A helical minibinder against a VOC domain protein

The surface this binder covered was a patch made of an exposed helix, the end of another helix, and the loops and strand beside them, mixing small nonpolar side chains, acidic groups and open backbone. It belonged to a VOC domain-containing protein from Actinomycetes, and our sequence may be just one domain of it.

Target: MRRLHHHTFTFPTGQEQRVRDFYGGLLGFDEIPKPPTMRPVGVWFRSNAVELHFIPDDNFVPNRLGHPAIIVEDLDALTAHLTSHQIRVEPDARLPGYRRFHTYDHCGNQIEFLQESEEAL

Starting binder: MSIKEKLLSMIREHYRPYRIAERKLRNGEEASPSLIEKLEEKLRDLSAFYEEVKEAVKKNGLEDDEKLKKLMKMALSMIWSMRQLLRKLSAN

Backbone model:
Amino acid sequence: MRRLHHHTFTFPTGQEQRVRDFYGGLLGFDEIPKPPTMRPVGVWFRSNAVELHFIPDDNFVPNRLGHPAIIVEDLDALTAHLTSHQIRVEPDARLPGYRRFHTYDHCGNQIEFLQESEEAL
Amino acid sequence: MSIKEKLLSMIREHYRPYRIAERKLRNGEEASPSLIEKLEEKLRDLSAFYEEVKEAVKKNGLEDDEKLKKLMKMALSMIWSMRQLLRKLSAN
């Protein structure tokens, strides 16, 4: 194995704009075009090497535990940004070598953000 | 000028060029090289001053100053937003 190519979330059908508001608007991901050979539904995003796919689901239920974990260069800046927009963050210190928090999008998809930290060793 | 006044002033000075560039990106328009350079300069200046404020808080025991904490949070949120905006402008 070399690296993760992408992570796929689902979301309630018809809520594409709320997905764009959170991942594109708030988190700052770029929306990228889907290949013409793919079904013309859902939304794809990229930020550097991190690629996320969103598939609409009429039977959406959020995964209570399953989530991607994304390394960021400035966890403090992201924390301040999310909390200033009333997005709750759930920090913990249980992973040695990292500072991290979990957060949730509008429909309950969980995301983990983390940064390497020598002080967390 | 006090640390709080300077920090607030720098946050306010970033707002207008940030909004101009964000609007251009949203409309599919190219930001001029001079606008990008201005944003890069302001990001460097705010980031550098933010680090100075962190050191001053530590040296002077200001960890409990709620107004300063709020301004520092606003500065970090602006730094995040400017970094994302500059990255998007470079990808176009």

Nothing here was measured at the bench: all structures and changes in binding came from computer prediction.

The 92-residue binder initially met the target through its third helix, from K73 to K88. Each design was made from the running best and compared with it. Mutations always refer to the binder.

Design 1. R83→H was predicted to be strongly deleterious. This third-helix arginine had rested against the target's D74 and formed a salt bridge with it. With histidine, the complex could not be modelled with confidence. Histidine is shorter and mostly uncharged, so it probably could not replace the ion pair.

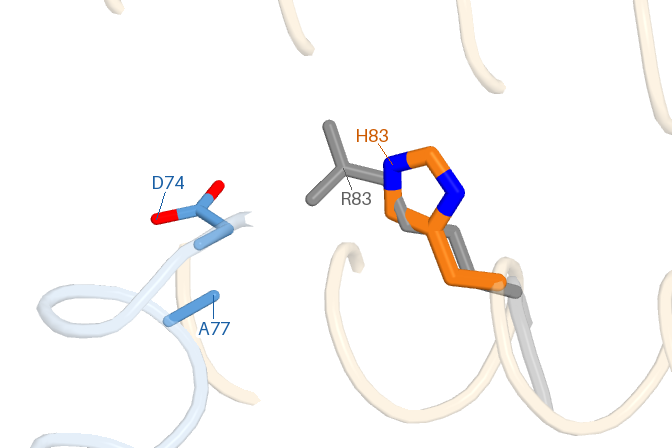
R83→H near target D74 and A77, with the old side chain in gray, the new one in orange and target residues in blue. Here and below, any dashes link polar atoms that lie close in one sampled model; some don't hold up in repeat predictions, and the text doesn't count them.

Design 2. L25→Y/S47→R was predicted to stabilize the complex. These positions, on the first and second helices, had made no lasting contact with the target. Now Y25 hydrogen-bonded to target D30, and R47 formed a salt bridge with target D74. The binder's W80 added a hydrogen bond to the backbone of target L27, while its R83 exchanged packing on target D74 for a salt bridge with target E73. Longer polar side chains seemed to bring these helices within reach of the acids, though neither mutation could be credited alone. This became the running best.

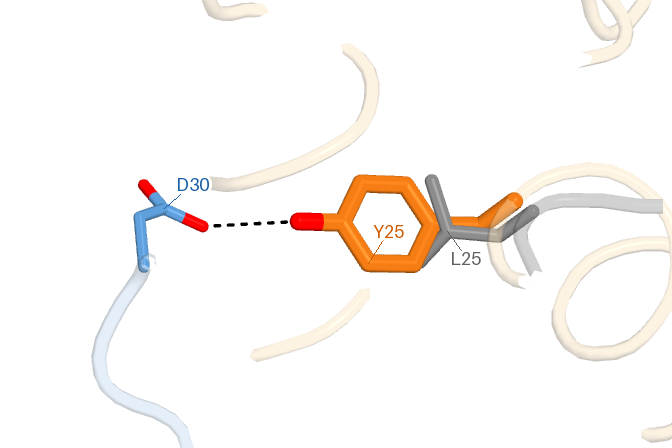
L25→Y with target D30.

Design 3. Q84→R was computed to be highly unfavorable. The glutamine, on the third helix, had lain against target G28, and arginine left no reliable binding arrangement. A glycine lets a partner come right up to the backbone, so there may have been too little room for a longer, charged side chain.

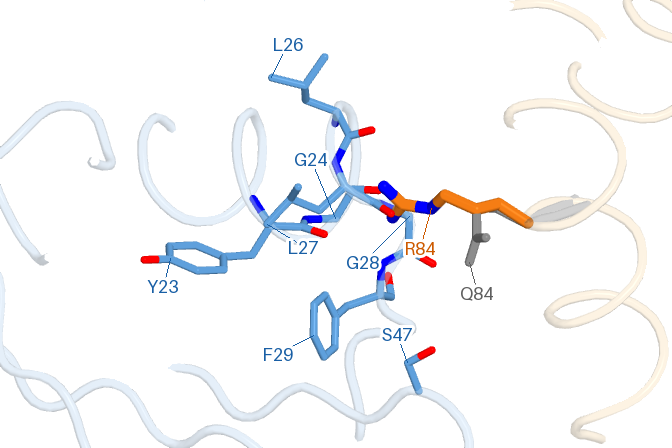
Q84→R, overlaid on the earlier design's pose, near target L27, G28 and F29.

Design 4. For I79→G/Q84→M, the predicted effect was negative. Methionine still packed on target G28, but glycine gave up the isoleucine's slight contact with target D74 and A77. Further away, binder R47 lost its salt bridge to target D74, and binder R87 lost its bonds to target D30 and the G28 backbone. A more flexible helix or the loss of glutamine's amide could have been responsible.

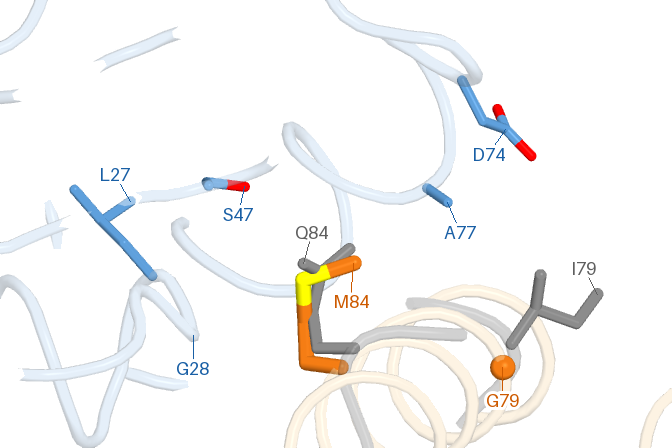
I79→G/Q84→M with target G28, D74 and A77.

Design 5. S81→Y was predicted to destabilize the complex severely. The serine, on the third helix, had only grazed target H81, yet tyrosine yielded no trustworthy model of the complex. A long, rigid aromatic side chain was probably more than this space could hold.

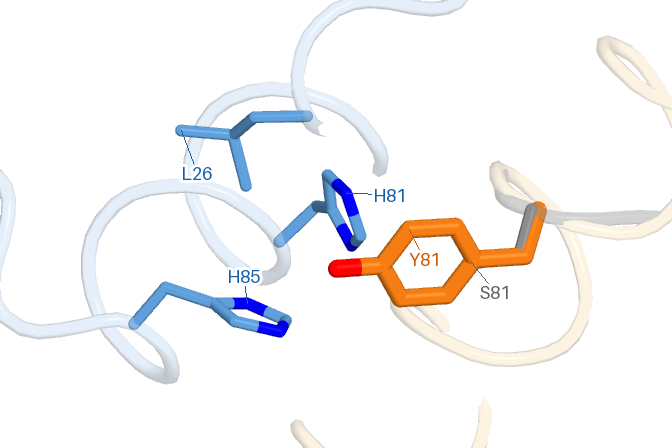
S81→Y, superimposed on the earlier design's pose, beside target L26, H81 and H85.

Design 6. W80→L/R87→M was computed to be very unfavorable, and the binder's placement became uncertain. W80 had packed against target A77, L78 and H81 while hydrogen-bonding to the L27 backbone. R87 had engaged target D30, S47 and the G28 backbone. Neither replacement could donate a side-chain hydrogen bond, and leucine offered less surface, but their shares of the damage could not be separated.

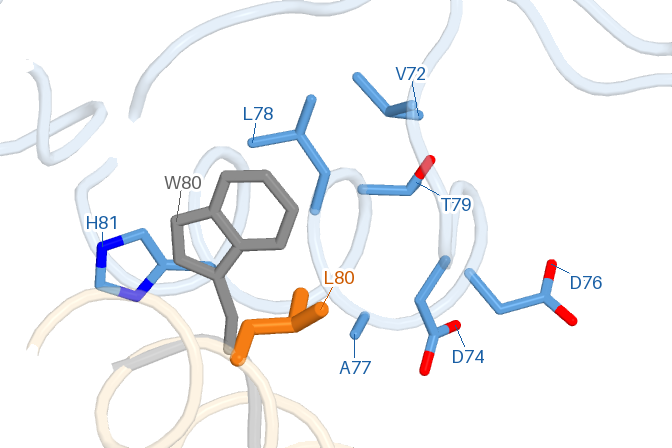
W80→L, placed on the earlier design's pose, among target V72, A77, L78 and H81.

Design 7. W80→Y/R83→L had a large negative predicted effect, with no dependable docking. Tyrosine kept an aromatic ring but changed its shape and the position of its hydrogen-bond donor. Leucine could not reproduce the arginine's salt bridges to target E73 and D74. Since changing R83 alone had already been costly, this said little about tyrosine itself.

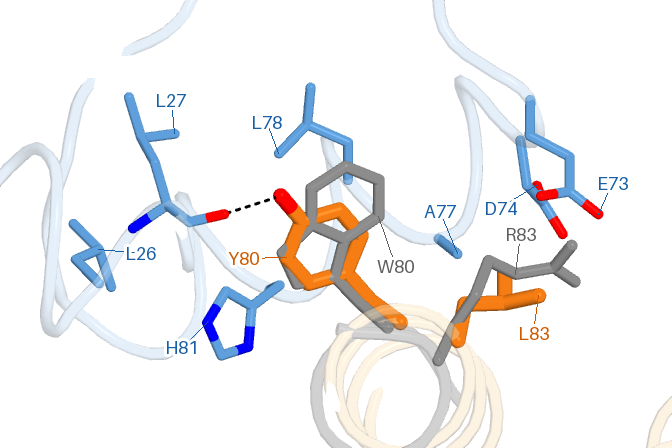
W80→Y/R83→L with target L27, E73, D74, L78 and H81.

Design 8. R87→Q was predicted to be strongly deleterious. Near the end of the third helix, arginine had paired with target D30, hydrogen-bonded to the G28 backbone, and both bonded to and packed on target S47. Glutamine gave no convincing complex. Polarity alone apparently was not enough without arginine's reach and charge.

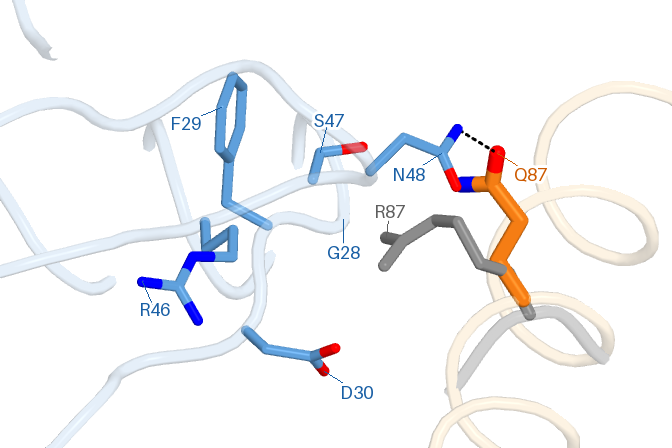
R87→Q near target G28, D30 and S47.

Design 9. I79→A/R87→F was predicted to destabilize the complex greatly, leaving its geometry unresolved. Alanine trimmed a side chain that had only brushed the target, while phenylalanine put a nonpolar ring where arginine had served target D30, S47 and G28. Given design 8, losing the arginine was the likelier cause.

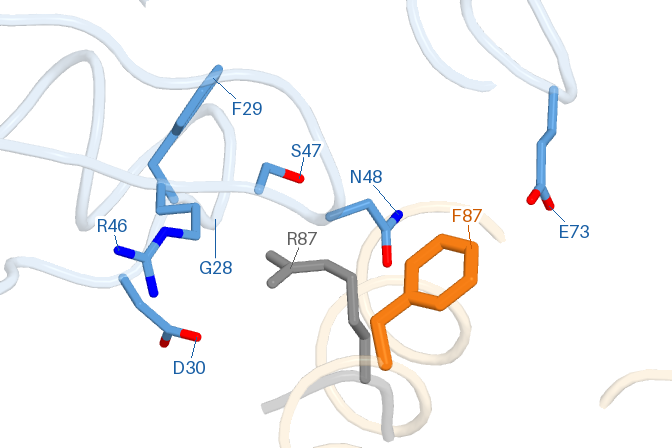
R87→F beside target G28, D30, S47 and N48.

Design 10. L76→G was predicted to be beneficial. This third-helix leucine had packed on target D76, A77 and A80, whereas glycine only skimmed the alanines. Binder K73 lost its hydrogen bond to target T83, but binder K54 gained a salt bridge to target D76, binder I79 settled on target A77, and binder W80 reached target V72. Glycine usually costs helix stability, but here removing bulk may have let the surfaces fit more closely. The mutation was carried forward.

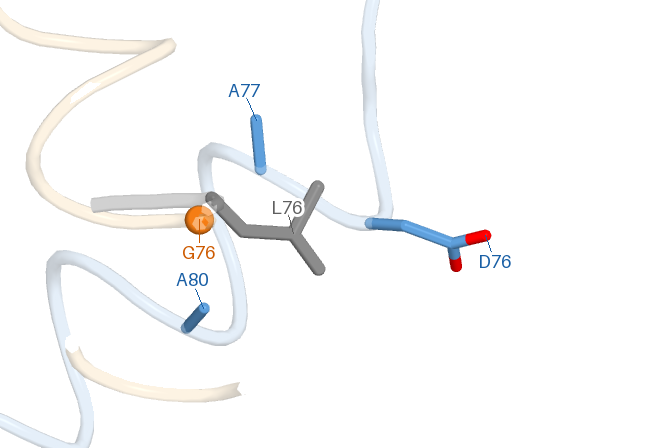
L76→G facing target D76, A77 and A80.

Design 11. K73→Q/K88→R was predicted to be neutral. At one end of the interface, glutamine loosened the lysine's packing on target A80, T83 and S84. At the other, where K88 had leaned on target G28 and D30, arginine formed a salt bridge with D30 and hydrogen bonds to the backbone of target G24, G28 and F29. A loss and a gain may have cancelled, or neither mattered much. The running best stayed.

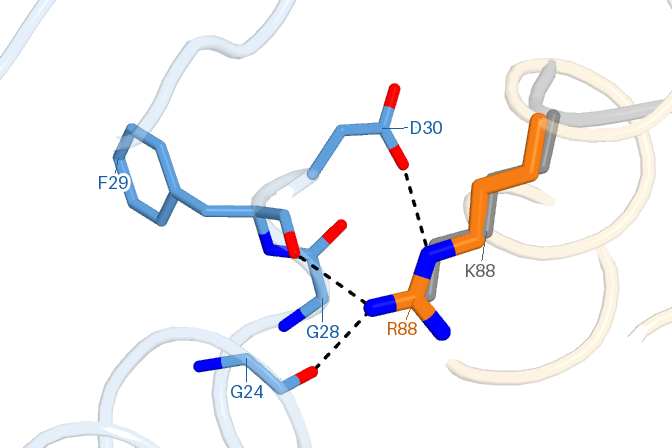
K88→R with target G24, G28, F29 and D30.

Design 12. K73→I was computed to be favorable. Isoleucine kept the packing on target T83 and S84 but dropped that on A80, so the contacts alone did not explain the gain. A compact nonpolar side chain may have suited this uncharged patch better than a flexible, charged one. This became the running best.

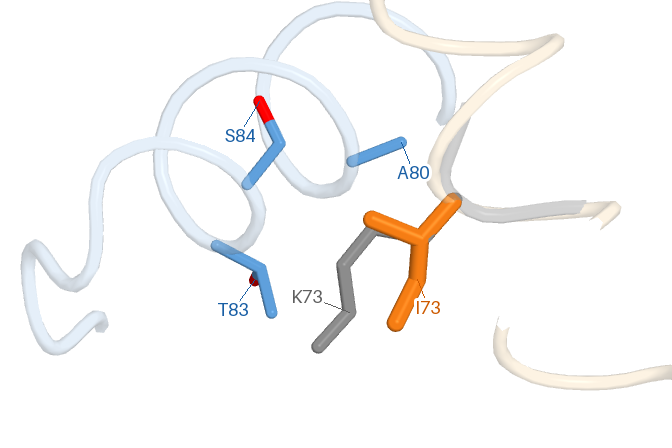
K73→I against target A80, T83 and S84.

Design 13. S81→L had essentially no predicted effect. Leucine packed on target H81, which serine had hardly reached, and binder R83 gained packing on target D74. The position evidently had room for leucine, unlike tyrosine, but filling it earned nothing. Serine was retained.

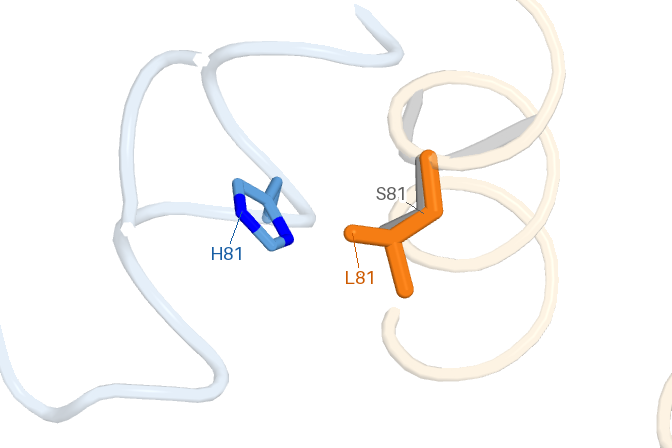
S81→L next to target H81.

Design 14. K54→Q/S77→D was predicted to be deleterious. On the second helix, glutamine replaced the salt bridge to target D76 with a hydrogen bond. On the third, serine had hydrogen-bonded to target H81 and S84; aspartate kept the bond to H81 but merely packed on S84. Binder R47 and R83 gained contact with target D74, while binder W80 lost its bond to the target L27 backbone and binder K88 left target D30. Either mutation might have been responsible, and the pair was not kept.

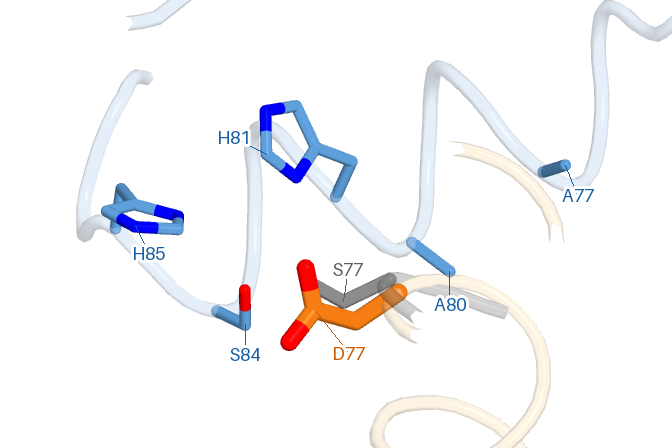
S77→D near target H81, S84 and H85.

Design 15. K88→Q was computed to be neither favorable nor unfavorable. Lysine's packing on target G28 and D30 gave way to hydrogen bonds with D30 and the G28 backbone, while binder E51 came close to the like-charged target D74. That repulsion may have offset the new bonds, or this position was simply tolerant. Lysine stayed.

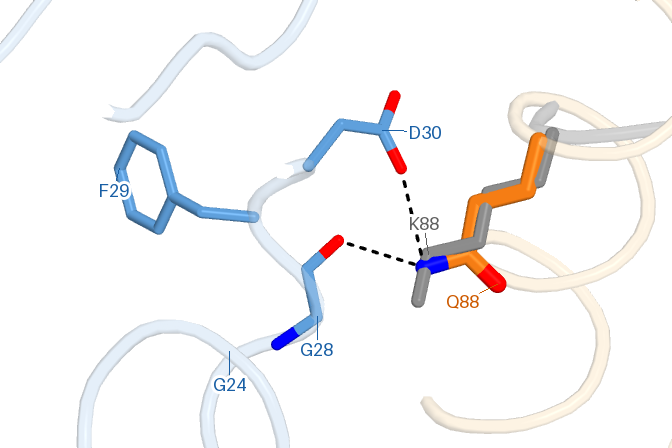
K88→Q with target G28 and D30.

Design 16. G76→R was predicted to be severely destabilizing. Where glycine had sat lightly over target A77 and A80, arginine produced no credible complex, despite the acids nearby. Glycine had outdone leucine, and leucine had been tolerated, so space probably mattered more here than charge pairing.

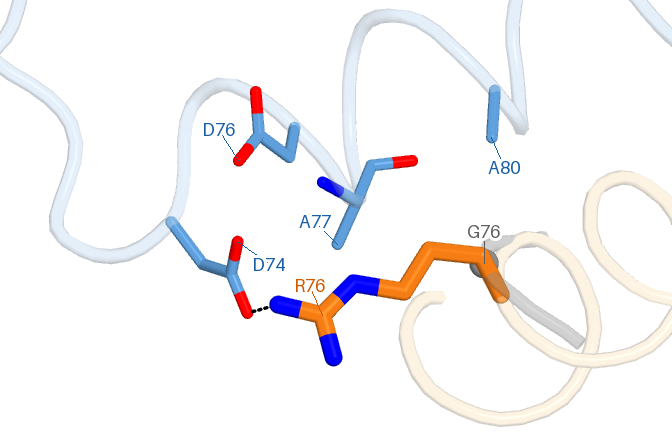
G76→R near target D74, D76, A77 and A80.

Design 17. For K54→Q alone, the predicted effect was positive. The salt bridge to target D76 again became a hydrogen bond. Binder R47 and R83 both packed on target D74, and R83 regained a salt bridge to it. The shorter, neutral side chain may have let those arginines settle better. This mutation was kept, and it pointed to S77→D as the liability in design 14.

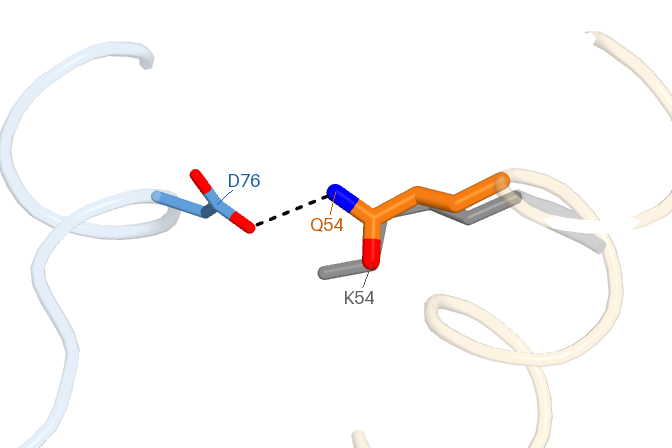
K54→Q with target D76.

The best design overall therefore carried L25→Y/S47→R/K54→Q/K73→I/L76→G. It was predicted to be far more favorable than the start, with a confidently modelled interface, although Y25 no longer made a steady target contact.

Final binder: MSIKEKLLSMIREHYRPYRIAERKYRNGEEASPSLIEKLEEKLRDLRAFYEEVQEAVKKNGLEDDEKLKKLMIMAGSMIWSMRQLLRKLSAN

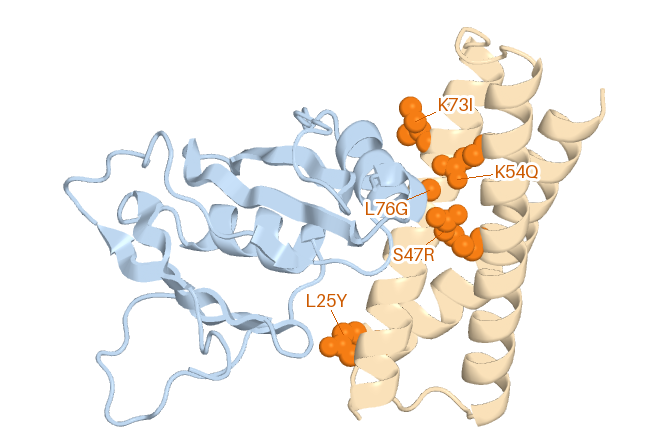
The final complex, with the target in pale blue, the binder in pale orange and side chains that differ from the start as orange spheres.

So what did this target want? The predictions favored arginines at binder positions 83 and 87, the first facing target E73 and D74, the second target G28, D30 and S47. Every design replacing either fared much worse. They also favored arginine at 47, introduced together with tyrosine at 25. In the middle, the binder's W80 covered target V72, A77, L78 and H81 and bonded to the L27 backbone, though it was never changed alone.

Around that core, the predictions favored glycine at binder position 76, isoleucine at 73, serine at 77, and glutamine at 54 and 84. Position 88 accepted other long polar side chains, and 81 accepted leucine. They argued against arginine at 76 or 84, tyrosine at 81 and aspartate at 77. Throughout, added contacts did not guarantee a better predicted complex, and a close fit seemed to count for more.